Interviewer: A phenylalanine on an exposed strand marks this site on a bacterial thioesterase. What surrounds it?

The target: MELNKTIYETEMQVRPDDIDMFQHVHSAKYIDYVLAARYDQMERCYGNPMQEYIEKGLGWVVNSCTINFKRALKLGDKMLTRTQLESVHNTSVRVNFSIINKATQKTCSDGHFDYTLIDLKSGRAQLIPEWVLERYSLT

The starting binder, a 90-residue minibinder: MYGITLKPKKLKDGKYKLEAQINIDQDMDNVEEGARFLADFVAEQAVKLGPMPVTFKFSEGVDEDIIKKFKEFFEEFFLKYYKEFLKKNQ

Designer: That is target Phe69, on a strand running from Val62, beside a helix bearing Ser27, Ala28, Tyr30 and Ile31. The binder's first strand pairs with the target strand, while its first helix lays Phe37, Leu38 and Phe41 against the site. All structures and outcomes here are computed, not measured, and real binding may differ.

Interviewer: Is p.Ile4Arg predicted to be better, worse or a tie?

Designer: Far worse. Arg4 keeps the backbone hydrogen bond to target Ile67, but the binder shifts and its residues 5 to 7 lose their contacts. New ones from binder Arg36, including a salt bridge to target Asp20, don't compensate. A long, charged side chain probably disturbs the strand pairing.

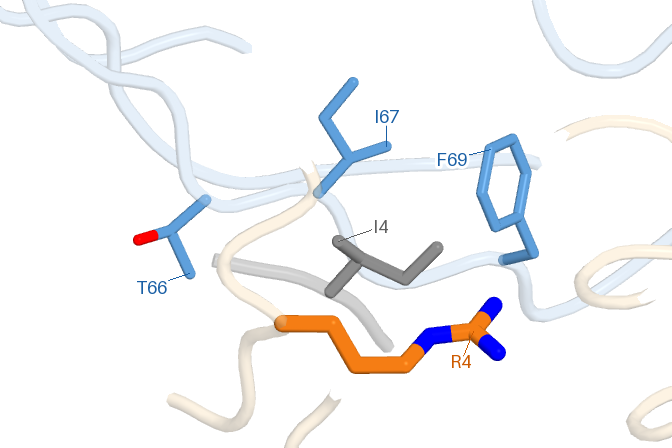
p.Ile4Arg near target Thr66, Ile67 and Phe69, with the old side chain gray, the new one orange and target residues blue. The close-ups each come from a single predicted structure, whose polar contacts are dashed; some don't hold up in repeat predictions, and the text doesn't count them.

Interviewer: Would p.Leu6Pro tighten or loosen the modelled grip?

Designer: Loosen it. Leu6 makes a backbone hydrogen bond with target Cys65, whereas proline, lacking an amide hydrogen, only grazes it. The binder shifts, and its Leu38 and Phe41 lose some packing.

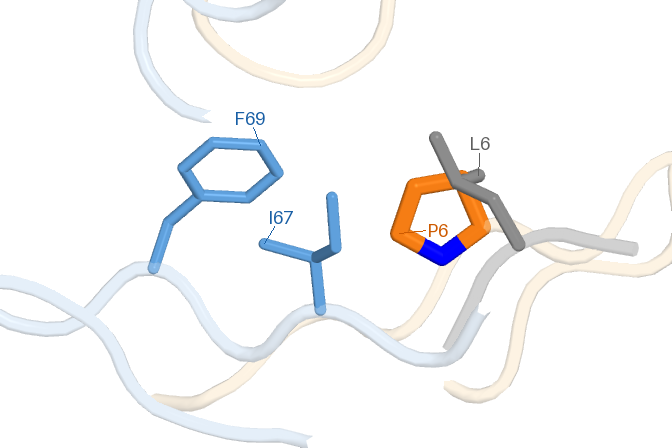
p.Leu6Pro with target Ile67 and Phe69, the old binder overlaid on the new pose.

Interviewer: Which way does p.Pro8Leu move predicted affinity?

Designer: Upward, making this variant the running best. Pro8 hardly reaches target Asn63, but Leu8 forms a backbone hydrogen bond with it, and binder Leu6 now packs against target Cys65. Removing proline apparently lets the strands pair further.

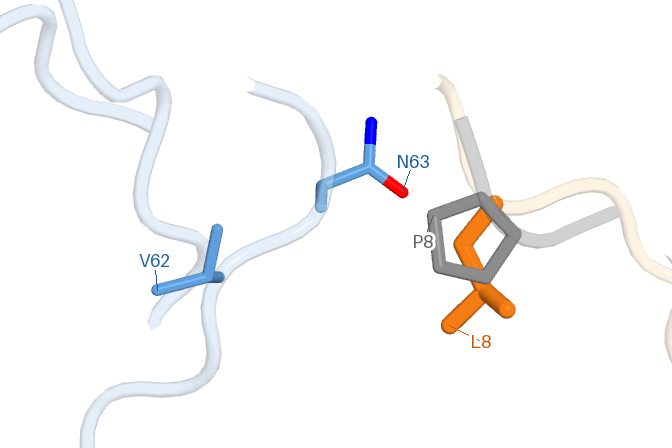
p.Pro8Leu beside target Val62 and Asn63.

Interviewer: How does the prediction rate p.Lys48Gln?

Designer: A tie, so lysine stays. Lys48 only brushes target Asp32, and Gln48 has no lasting contact, so there seems little to lose.

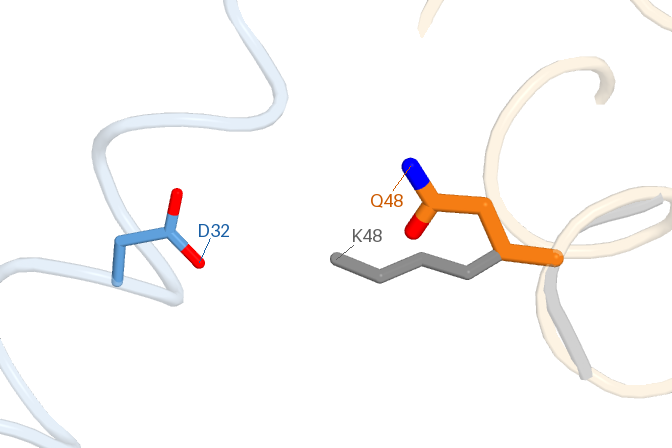
p.Lys48Gln with target Asp32.

Interviewer: Should we expect a tighter or looser hold from p.Glu44Val?

Designer: Tighter, and it joins Leu8 in the running best. Glu44's hydrogen bond to target His26 gives way to valine packing on target Ala28. Binder Phe37 gains a backbone hydrogen bond to target Ser27, though binder Gln45 leaves target Ile31. A compact nonpolar group may suit alanine's methyl better than a charged one.

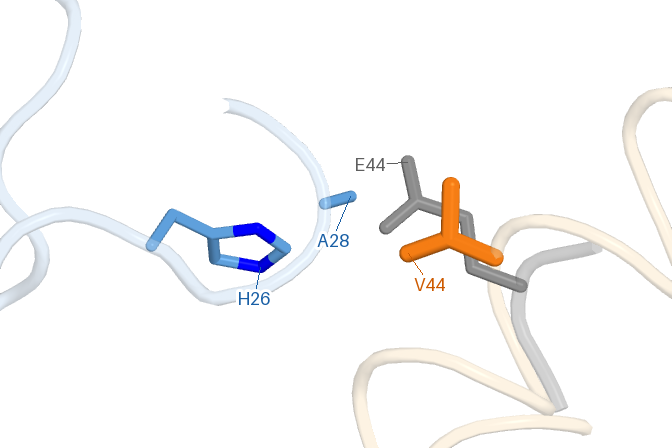
p.Glu44Val near target His26 and Ala28.

Interviewer: Where does computed affinity go with p.Gly3Val?

Designer: Down. Gly3 skims target Ile67, Asn68 and Phe69. Val3 packs against Asn68, and binder Gln45 returns to target Ile31, so the contacts don't explain the drop. Perhaps the backbone needs glycine's flexibility here.

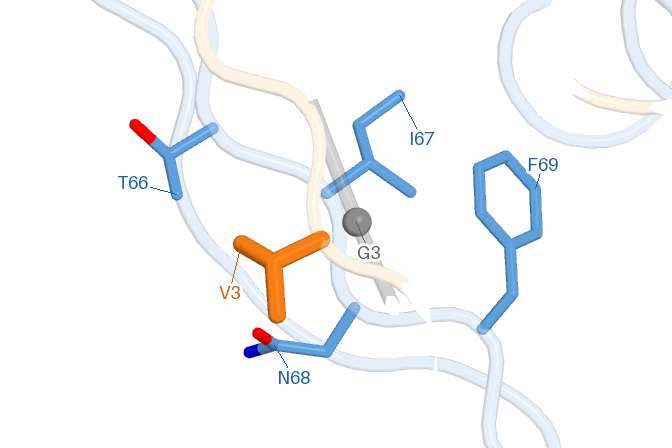
p.Gly3Val alongside target Thr66, Ile67, Asn68 and Phe69.

Interviewer: Better, worse or level in the prediction for p.Lys7Met?

Designer: Level, and it isn't kept. Both side chains rest against target Ser64, suggesting that lysine's charge matters little.

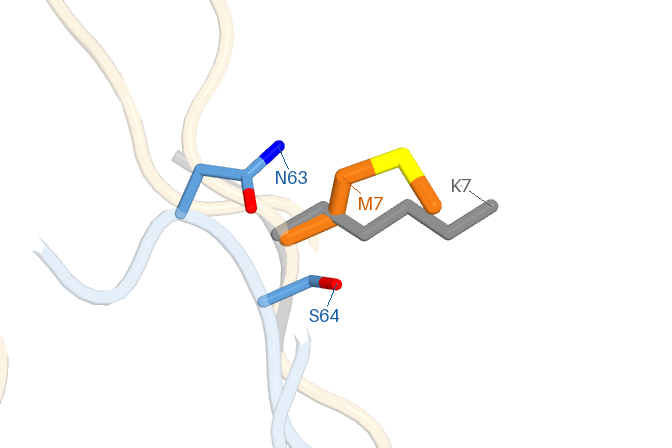
p.Lys7Met beside target Asn63 and Ser64.

Interviewer: Does p.Leu6Lys strengthen or weaken the predicted grip?

Designer: It weakens it. Lysine keeps both the backbone hydrogen bond and the packing with target Cys65, so the contacts offer no explanation. One possibility is the cost of putting a charge in a nonpolar spot.

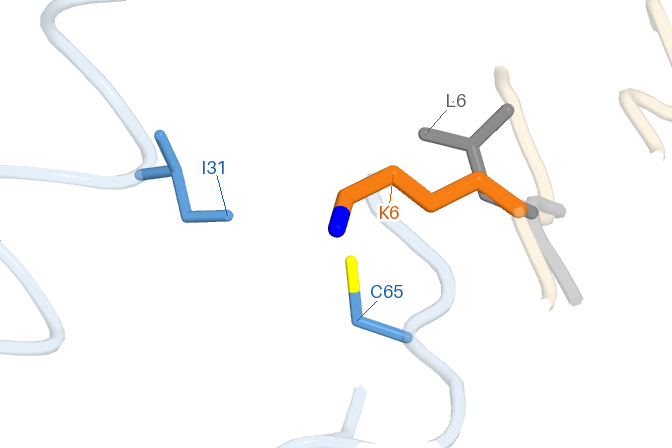
p.Leu6Lys with target Ile31 and Cys65.

Interviewer: In which direction should p.Leu8Met shift affinity?

Designer: Neither; predicted affinity is about unchanged, and leucine stays. Methionine makes the same backbone hydrogen bond to target Asn63, while binder Met1 slips off target Lys70. That fits the idea that position 8 mainly needs a backbone able to pair.

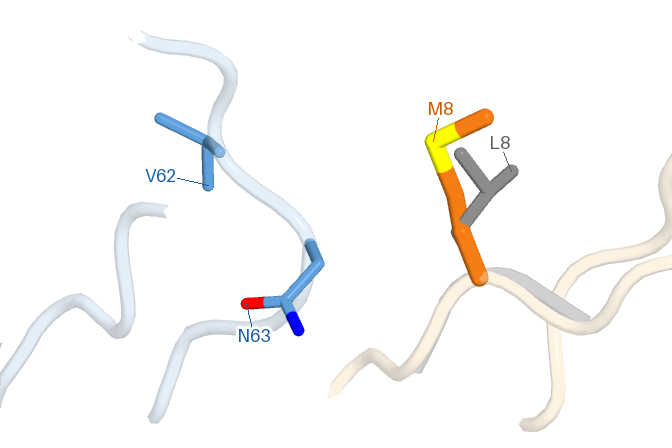
p.Leu8Met beside target Val62 and Asn63.

Interviewer: What is the computed verdict on p.Leu38Phe?

Designer: Better, so the running best now carries Leu8, Val44 and Phe38. Like leucine, the new ring packs against target Phe69, and it plausibly offers a broader aromatic face. Binder Gln45 regains target Ile31, while binder Met1 loses target Lys70.

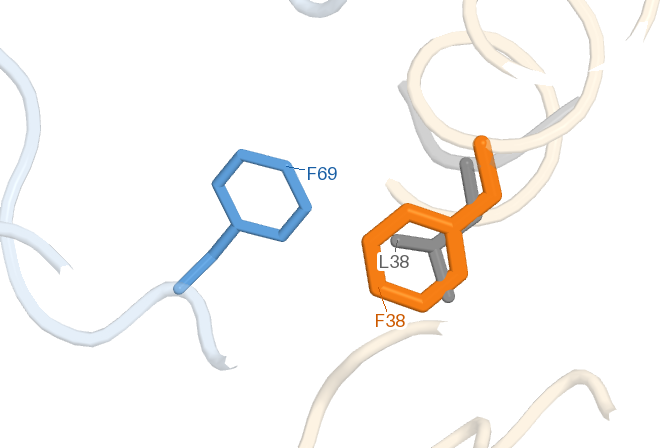
p.Leu38Phe against target Phe69.

Interviewer: Would p.Lys7Leu firm up or relax the modelled hold?

Designer: Neither, likely, and lysine remains. Lys7 leans on target Ser64, while leucine makes only glancing contact with it and Asn63. As with methionine, this side chain appears to contribute little.

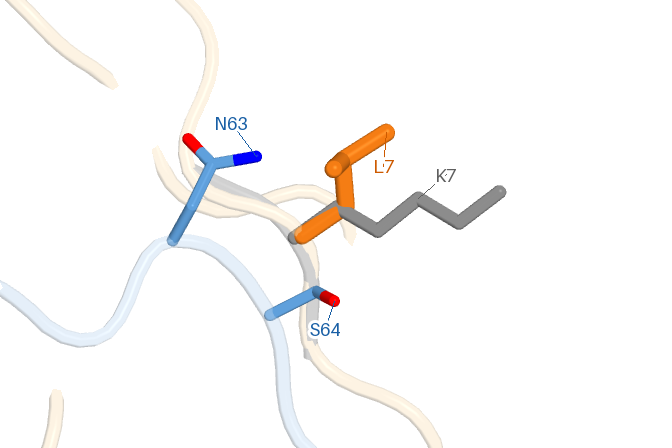
p.Lys7Leu near target Asn63 and Ser64.

Interviewer: Does predicted affinity rise or fall with p.Phe41Trp?

Designer: It falls sharply. Phe41 nestles among target Ser27, Ala28, Ile31, Ile67 and Phe69. Tryptophan adds a hydrogen bond to Ser27's backbone but loses Ala28, and binder Phe37 loses its own backbone bond to Ser27. The larger ring probably overfills the space.

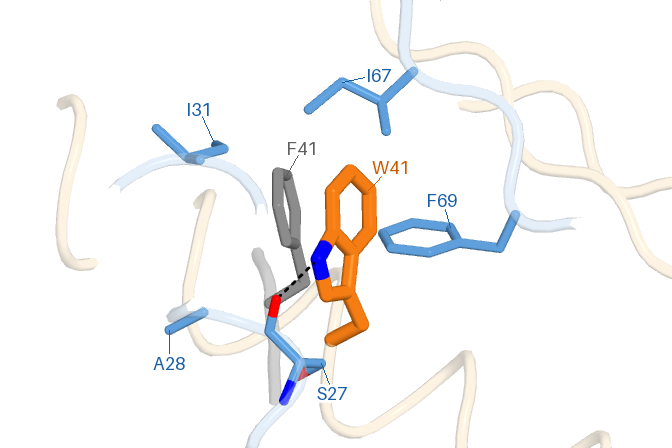
p.Phe41Trp among target Ser27, Ala28, Ile31, Ile67 and Phe69.

Interviewer: How would the prediction tag p.Phe37Met?

Designer: Worse. Phe37 packs against target Ser27, Tyr30 and Phe69. Methionine loses Tyr30, and binder Phe41's backbone hydrogen bond to Ser27 goes too, despite a new bond from binder Asp40 to target His26. A flexible chain seems a poor replacement for the ring.

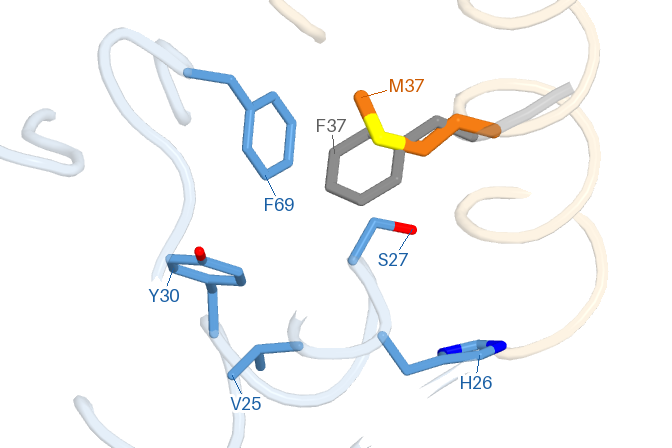
p.Phe37Met with target Val25, His26, Ser27, Tyr30 and Phe69.

Interviewer: Is the grip expected to tighten or loosen with p.Phe37Ser?

Designer: Loosen. Serine keeps the backbone hydrogen bond to target Ser27 and adds another bond to it, but all the ring's packing disappears, as does binder Phe41's backbone bond. A polar contact apparently can't replace that nonpolar surface.

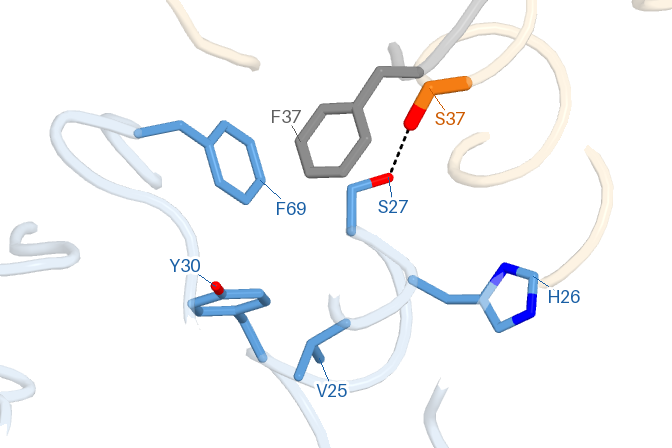
p.Phe37Ser with target Val25, His26, Ser27, Tyr30 and Phe69.

Interviewer: Which way does p.Phe37His push computed affinity?

Designer: Steeply down. Histidine merely grazes target Asp20 and Ser27. Phenylalanine's packing is gone, and both binder residues 37 and 41 lose their backbone bonds to Ser27. So a ring alone seems insufficient if it is polar, though why histidine fares worse than serine is uncertain.

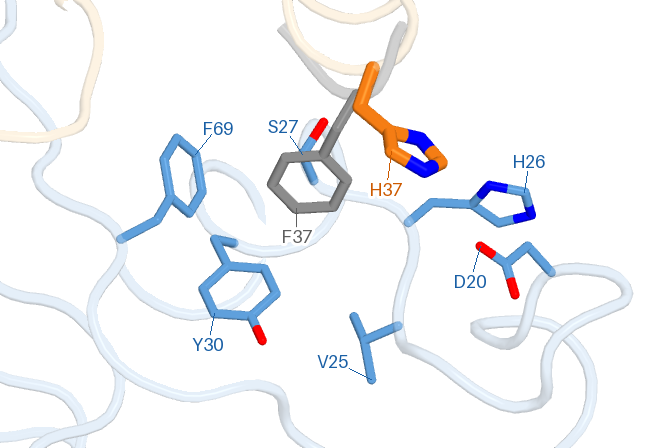
p.Phe37His with target Asp20, Val25, His26, Ser27, Tyr30 and Phe69.

Interviewer: With Phe38 now present, is p.Leu6Lys predicted better, worse or tied?

Designer: Far worse. Leu6 pairs with target Cys65, but with lysine the prediction finds no reliable placement for the binder, so its contacts can't be interpreted. The direction agrees with the earlier lysine variant.

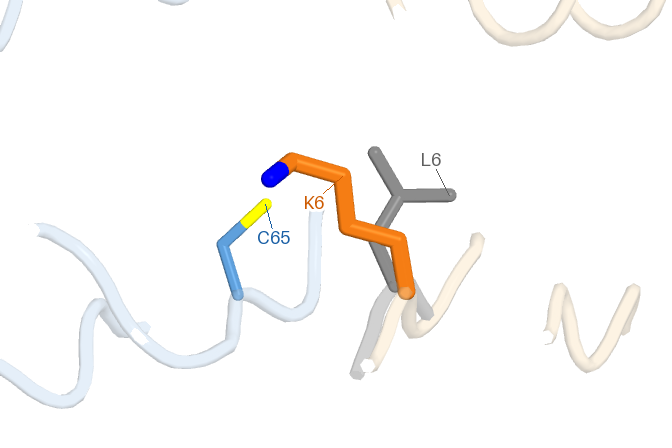
p.Leu6Lys with target Cys65.

Interviewer: Would p.Val44Pro tighten or loosen the predicted grip?

Designer: Loosen it greatly. Valine's packing on target Ala28 vanishes, and proline finds no stable partner. The binder shifts, its Tyr2 and Phe38 stop packing against target Phe69, and its Arg36 swings into a salt bridge with target Asp20. Proline probably distorts the helix that carries the aromatic residues.

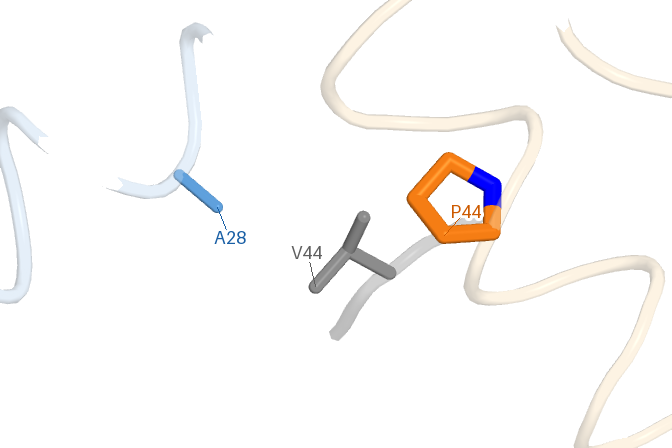
p.Val44Pro with target Ala28.

Interviewer: Which design comes out best overall?

Designer: The one combining p.Pro8Leu, p.Glu44Val and p.Leu38Phe. It is predicted to bind far better than the starting design, with a confidently modelled interface.

Its sequence: MYGITLKLKKLKDGKYKLEAQINIDQDMDNVEEGARFFADFVAVQAVKLGPMPVTFKFSEGVDEDIIKKFKEFFEEFFLKYYKEFLKKNQ

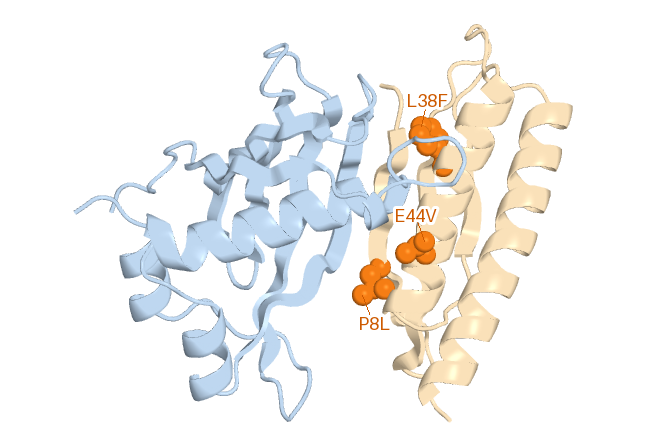
The final complex, with the target pale blue, the binder pale orange and side chains that differ from the start as orange spheres.

Interviewer: What does this target want from a binder?

Designer: The predictions favor a paired strand backed by a nonpolar helix face. Binder residues 2, 4, 6 and 8 make backbone hydrogen bonds to target Phe69, Ile67, Cys65 and Asn63. They favor keeping Gly3, Ile4 and Leu6, while position 8 accepts leucine or methionine and position 7 tolerates lysine, methionine or leucine.

On the helix, they favor phenylalanine at binder positions 37, 38 and 41, gathered around target Phe69, and a compact valine at 44 against target Ala28. Binder Lys48 forms a salt bridge with target Asp32 in the final model, though replacing it earlier made little difference.

The things to avoid, by these predictions, are proline at binder positions 6, 8 or 44, long positive side chains at 4 or 6, valine at 3, polar or flexible replacements at 37, and tryptophan's extra bulk at 41.